The starting design was an 85-residue helical minibinder set against an RNA-binding protein from Vibrionaceae, or possibly one domain of it.

Target sequence: MELKSLHIPVNKIYWLQAASGDKGWEYRLYNERWISLLTNEDGSPKEFKDIQYKLGYPKKGDTSKILTFPWKGFKIIEDLVHPHFDNVPTKVFAIKLERD

Starting binder: NLFKRLVKLKSRAAKKAFARKIISKAVRRIAAVRKAEGTDDLESDSVKSLMNAFQDQVESYLPNDIGLQNFIMENFEAELYKASQ

Predicted starting complex, target first:
Amino acid sequence: MELKSLHIPVNKIYWLQAASGDKGWEYRLYNERWISLLTNEDGSPKEFKDIQYKLGYPKKGDTSKILTFPWKGFKIIEDLVHPHFDNVPTKVFAIKLERD
Amino acid sequence: NLFKRLVKLKSRAAKKAFARKIISKAVRRIAAVRKAEGTDDLESDSVKSLMNAFQDQVESYLPNDIGLQNFIMENFEAELYKASQ
């Protein structure tokens, strides 16, 4: 079985924070899109080869805009208060950004 | 342009409501390119170029408003996902 990479496009500020080691978690809205990306049809977590943490939507082969993190899973936070979601309590997937 | 109108609105609720017009326009433009190219995915260089241009506009007009930037980009991506269904 061949594992796929999880692709996460982000803005410049978050990408730079991750590049410098200042960002340990990536938060994504608990919505239909991210449920489909992160979980199997039975609700179990998907497994990934790694995380491709991308500055925007780079062209194929443009690795200068991609940081690679190991896949360490995710957790669900019911009421995250974070500037990414305008400080409104939000249910999210929290994806671990941890370098080996 | 619509981003100039967005930044002039006085309330955050008004900005978010207006932002949905900006998002819809961008999604429709990308849908038209996908149809013209006969592609169902978001991986073509022309589609990525449009997506990057949209993100650049969002960041350029809202440099100090991370929350609104992310509101726009999260909804943009969600609408593109729906459009691919």
């Amino acid at each position: 079985m061949e594992l796929k990479s999880l692709h996460i496009p982000v803005n410049k500020i978050y990408w730079l924070q991750a590049a410098s080691g200042d960002k340990g978690w990536e938060y994504r809205l608990y919505n239909e899109r991210w449920i489909s990306l992160l979980t199997n049809e039975d609700g179990s977590p998907k497994e990934f080869k790694d995380i491709q943490y991308k500055l925007g939507y780079p062209k194929k082969g443009d690795t200068s805009k991609i940081l690679t993190f190991p896949w360490k899973g995710f957790k669900i936070i019911e009421d995250l208060v974070h500037p990414h979601f305008d400080n409104v309590p939000t249910k999210v997937f929290a994806i671990k950004l941890e370098r080996d | 342009n619509l981003f100039k109108r967005l930044v002039k609105l006085k309330s955050r609720a008004a900005k978010k409501a207006f932002a949905r017009k900006i998002i819809s326009k961008a999604v429709r433009r990308i849908a038209a390119v996908r149809k013209a190219e006969g592609t169902d995915d978001l991986e073509s260089d022309s589609v990525k170029s449009l997506m990057n241009a949209f993100q650049d506009q969002v960041e350029s007009y809202l440099p100090n408003d991370i929350g609104l930037q992310n509101f726009i980009m999260e909804n943009f991506e969600a609408e593109l996902y729906k459009a691919s269904q």

All structures and outcomes here were computed rather than measured, with each change in binding reflecting how a structure prediction model rated that variant's interface.

On the binder's second helix, R12 and K16 formed salt bridges with target D86. On the third, K48, M51 and N52 gathered around target Y57. The fourth ran from I66, against target I13 and Y14, past N70 and E74 at target H84, to E77 and Y81 near target R33. Each candidate was made from the best design so far and compared with it.

The first replacement, Q55N on the third helix, was predicted to be neutral. The shorter amide lost a hydrogen bond to the backbone of target V10 and only grazed G56 and Y57. New hydrogen bonds from binder E59 and Q69 may have compensated.

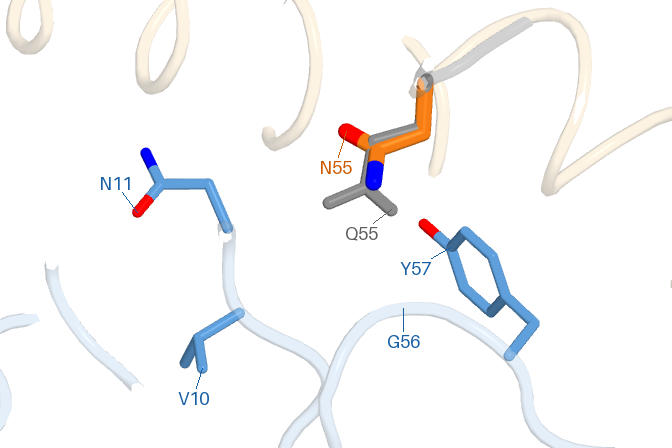
Q55N near target V10, N11, G56 and Y57, with the old side chain in gray, the new one in orange and target residues in blue. Each close-up shows one of several predicted models, with close polar atoms joined by dashes; the description keeps to bonds found in a majority of the models.

K48L left predicted binding about the same. The lysine had rested on target Y57 and hydrogen-bonded to the backbone of P58. Leucine leaned on target K59 instead, apparently an even trade.

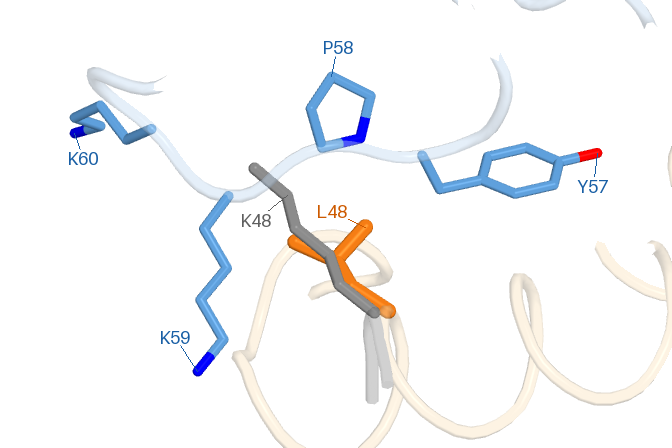
K48L beside target Y57, P58, K59 and K60.

Together, N52S and E77H had no clear predicted effect. Serine lost the hydrogen bond to the target's Y57 backbone. Histidine gave up salt bridges with target R28 and R33, but lay against R33 and Y57 and kept a hydrogen bond to the latter, perhaps offsetting the losses.

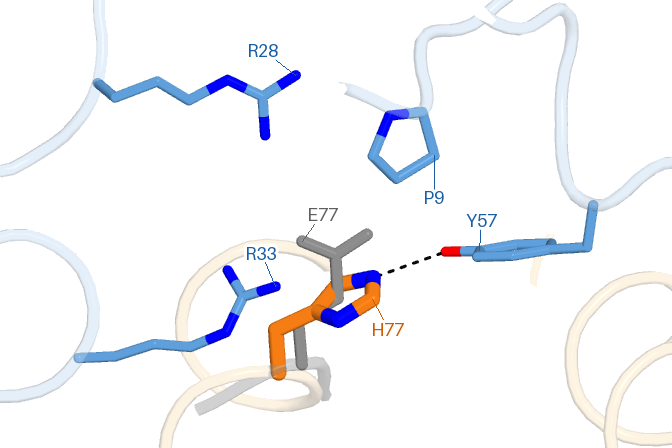
E77H among target P9, R28, R33 and Y57.

A candidate carrying R12K and E77P was expected to be a weaker binder. Lysine preserved the salt bridge to target D86, whereas proline lost those to R28 and R33. Proline also lacks the backbone hydrogen that a helix uses for bonding, making it the likelier cause, although neither replacement was tried alone.

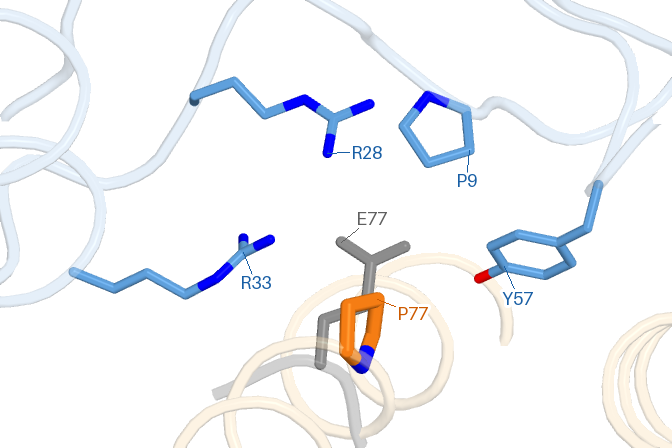
E77P with target P9, R28, R33 and Y57.

With Q55G, the design was about as likely to bind as before, by the model. Glycine made no lasting contact with the target. As with asparagine, this suggested that the glutamine's bond to target V10 was dispensable.

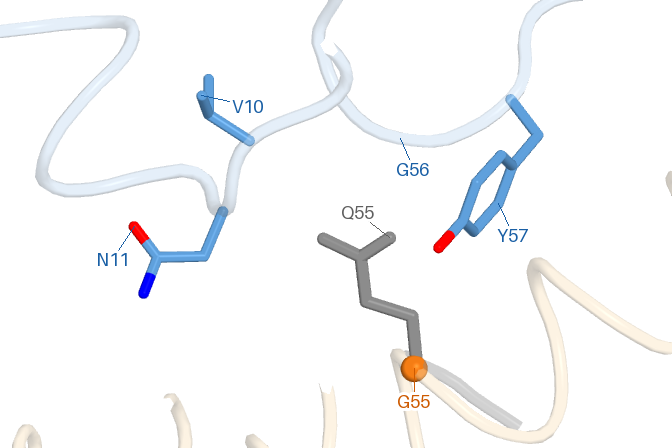
Q55G near target V10, N11, G56 and Y57.

K16L, on the second helix, was predicted to be neutral. It removed a salt bridge to target D86 and made no stable contact in return. Binder R12 still paired with that aspartate, which may have been enough.

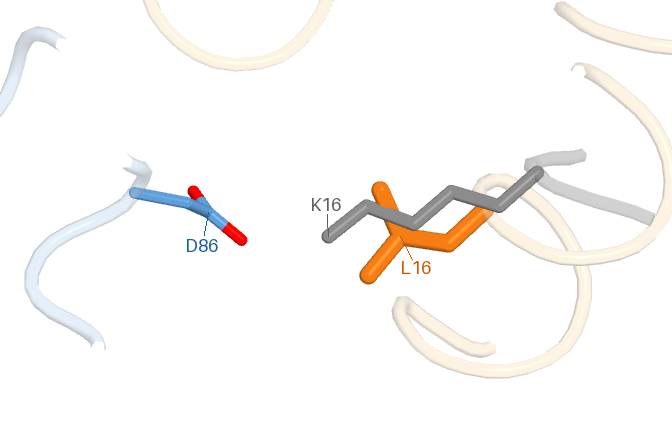
K16L and target D86.

Pairing K48F with M51I on the third helix was predicted to diminish binding sharply. Both original residues had rested on target Y57, but the model could not place the new design reliably, so there were no new contacts to interpret. A rigid ring and a side chain branched near the backbone may have fitted this target loop less well than flexible lysine and methionine. Either replacement, or both, could have been responsible.

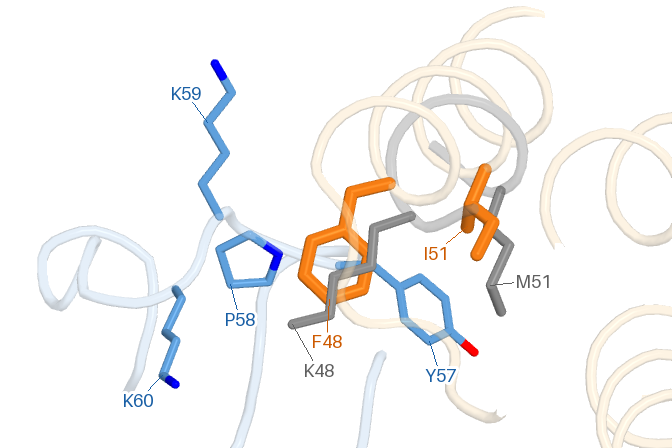
K48F and M51I with target Y57, P58, K59 and K60.

K16N, a polar replacement on the second helix, left predicted binding essentially unchanged. As with leucine, the bridge to target D86 disappeared at no evident cost, in keeping with the tendency of surface ion pairs to add little when water competes for them. The starting design remained the best so far.

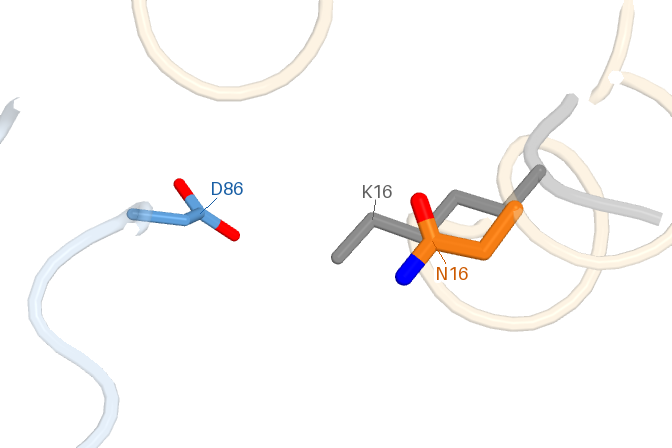
K16N and target D86.

The combination of M51W and Q55K on the third helix was predicted to boost binding. Methionine had touched only target Y57, while the broad tryptophan ring covered P9, G56 and Y57. Lysine exchanged the bond to target V10 for packing against N11 and G56, and binder E59 and Q69 gained hydrogen bonds to the target's K12 backbone and N11, respectively. Fuller coverage of this patch plausibly helped, though the two contributions could not be separated. Both replacements were carried forward.

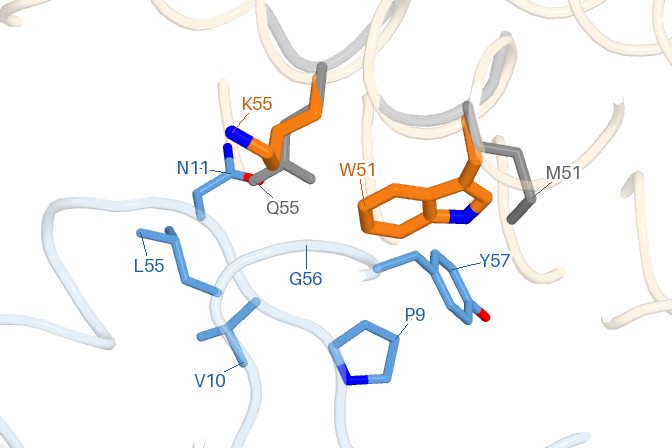
M51W and Q55K among target P9, V10, N11, L55, G56 and Y57.

On the fourth helix, N70S with E74L made the design far less likely to bind, by the model. In the best design so far, N70 hydrogen-bonded to both the backbone and the side chain of target H84, and E74 formed a salt bridge with target R28. Serine still touched H84 but bonded to target Y14 instead, while leucine lay against target R28, H84 and F85 with no charge to offer. Nonpolar contact seemed a poor substitute for this polar network, although the loss could not be assigned to either replacement.

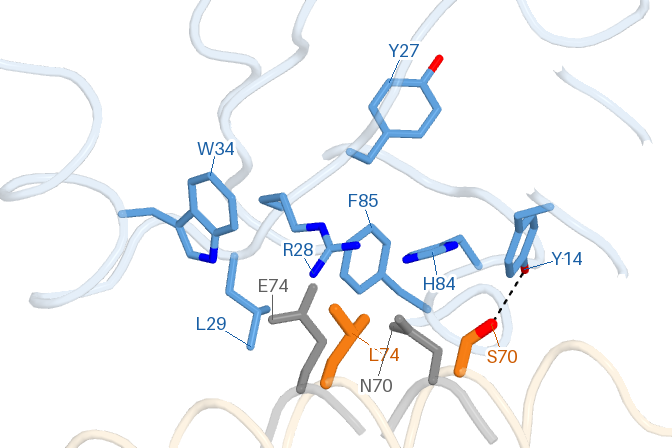
N70S and E74L among target Y14, Y27, R28, L29, W34, H84 and F85.

For K55R, the predicted effect was strongly negative. Lysine had lain along target N11 and G56, and with arginine the model found no dependable arrangement of the complex. The charge was unchanged, so shape was the more natural suspect. The wide, flat end of arginine may not have fitted beside binder W51, which would be consistent with the earlier tolerance of smaller residues here, but no contacts were available to confirm it.

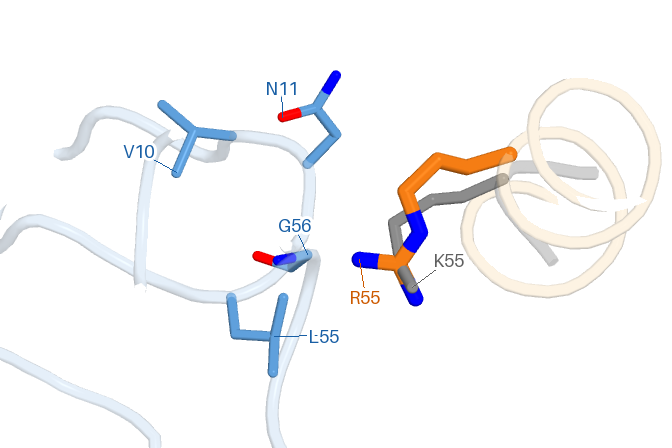
K55R near target V10, N11, L55 and G56.

I66Y, at the start of the fourth helix, was expected to give neither a stronger nor a weaker binder. Isoleucine had sat against target I13 and Y14. Tyrosine kept the contact with I13, and its backbone hydrogen-bonded to Y14, while binder N70 lost a bond to target H84. The site appeared to have room for a ring without rewarding it, and isoleucine stayed.

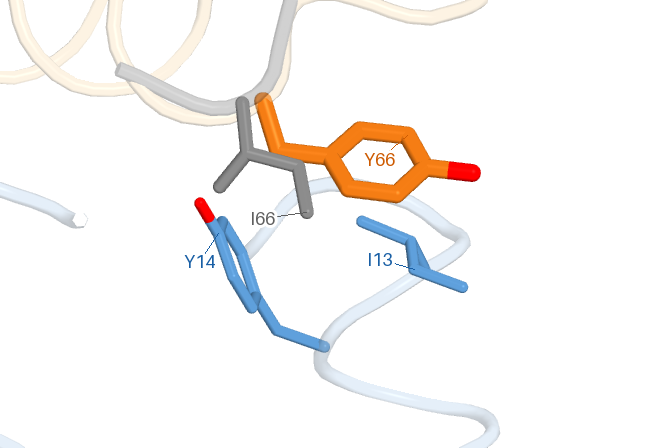
I66Y beside target I13 and Y14.

Farther along that helix, E77D was predicted to be beneficial. Aspartate is one carbon shorter than glutamate, yet it kept both the packing and the salt bridge with target R33. Elsewhere, the backbone of binder I66 gained a hydrogen bond to target Y14. The shorter acid may have let the helix settle a little differently, but the local contacts did not explain the gain. D77 joined the best design so far.

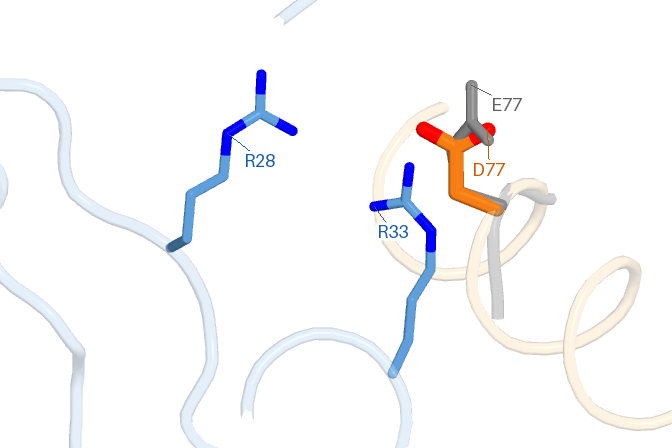
E77D with target R28 and R33.

With Y81W, near the end of the fourth helix, the design was expected to be a stronger binder. Tryptophan lay against the same target residues as tyrosine had: E32, R33 and S36. Its larger ring system may have covered this helical surface more completely, even without a new partner. This replacement was also kept.

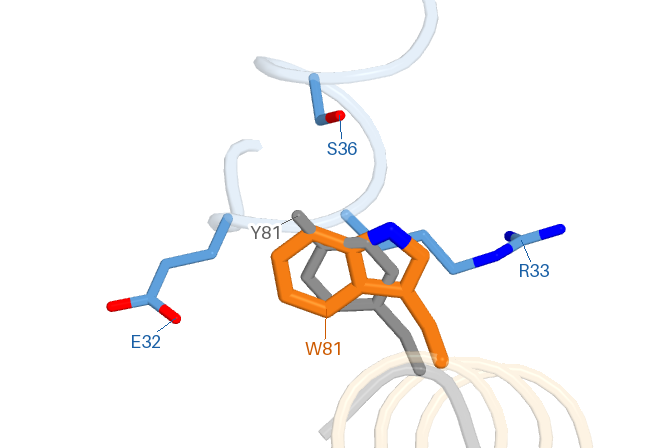
Y81W against target E32, R33 and S36.

D77W was predicted to be highly deleterious. Aspartate had nestled against target R33, and the tryptophan variant could not be positioned on the target with any certainty. Losing the negative charge was probably not the whole story, since histidine had been tolerated here in an earlier pair. A second bulky ring one helical turn from binder W81 may have crowded the site.

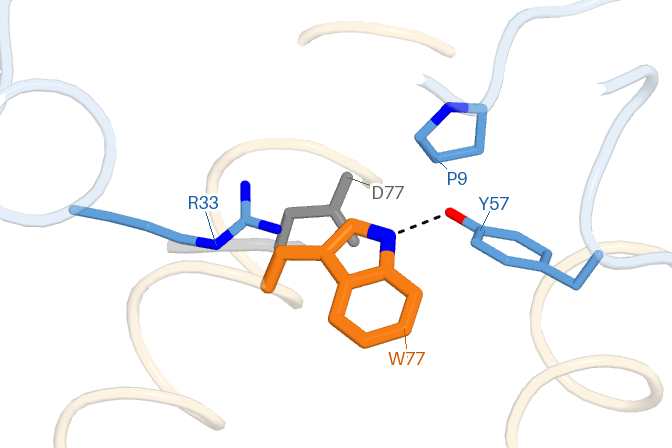
D77W with target P9, R33 and Y57.

L68V, also on the fourth helix, was predicted to diminish binding greatly. Leucine and valine each only brushed target D86, so direct contact offered little explanation. Other contacts shifted: binder I66 left target P83, and binder E74 lost its bond to the backbone of target L29. Valine is smaller and less suited to helices than leucine, so it may have disturbed the way the binder held this helix against the target.

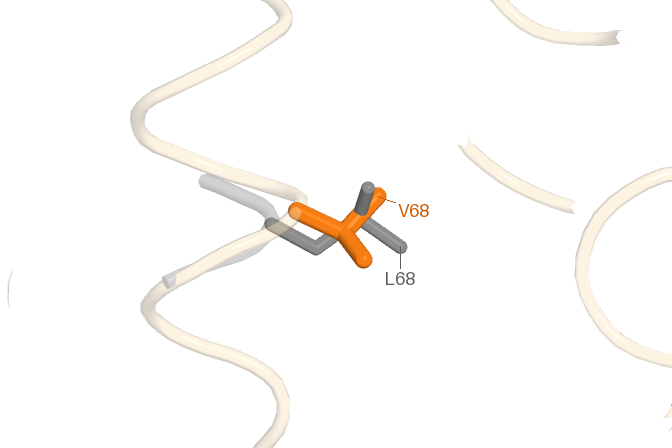
L68V on the binder, with no target residue close enough to be drawn.

The best design overall carried M51W, Q55K, E77D and Y81W. It was predicted to be a far better binder than the starting design, and the model was confident in its interface.

Final binder: NLFKRLVKLKSRAAKKAFARKIISKAVRRIAAVRKAEGTDDLESDSVKSLWNAFKDQVESYLPNDIGLQNFIMENFDAELWKASQ

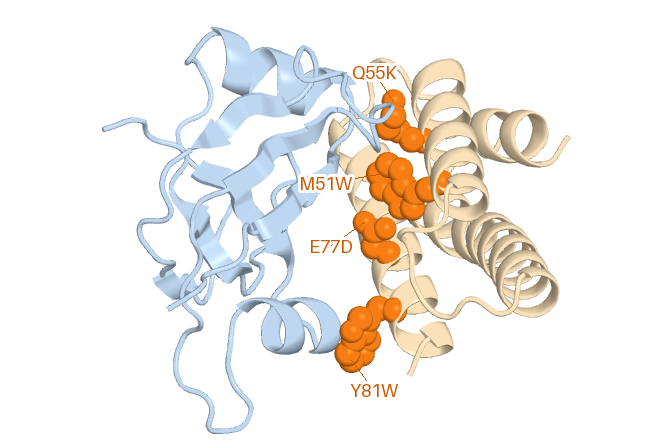
The whole final complex, with the target in pale blue, the binder in pale orange and the side chains that differ from the start as orange spheres.

For this target, the predictions favored broad aromatic side chains at two sites: binder position 51, over target P9, G56 and Y57, and position 81, over target E32, R33 and S36. Tryptophan served at both, in the first case together with a lysine at 55 that lay along target N11 and G56. At binder position 77, they favored a short acid beside target R33.

They also favored keeping the polar middle of the interface, with binder N70 bonded to target H84 and binder E74 engaging target R28, L29 and W34. Binder N52, E59 and Q69 supplied further hydrogen bonds, and position 66 accepted either isoleucine or tyrosine against target I13. The salt bridge from binder K16 appeared optional.

The predictions argued against arginine at 55, tryptophan at 77 and valine at 68, and against the pairs K48F with M51I, N70S with E74L, and R12K with E77P. Since even conservative replacements moved predicted binding in both directions, exact side-chain length and shape seemed to matter here as much as chemical class.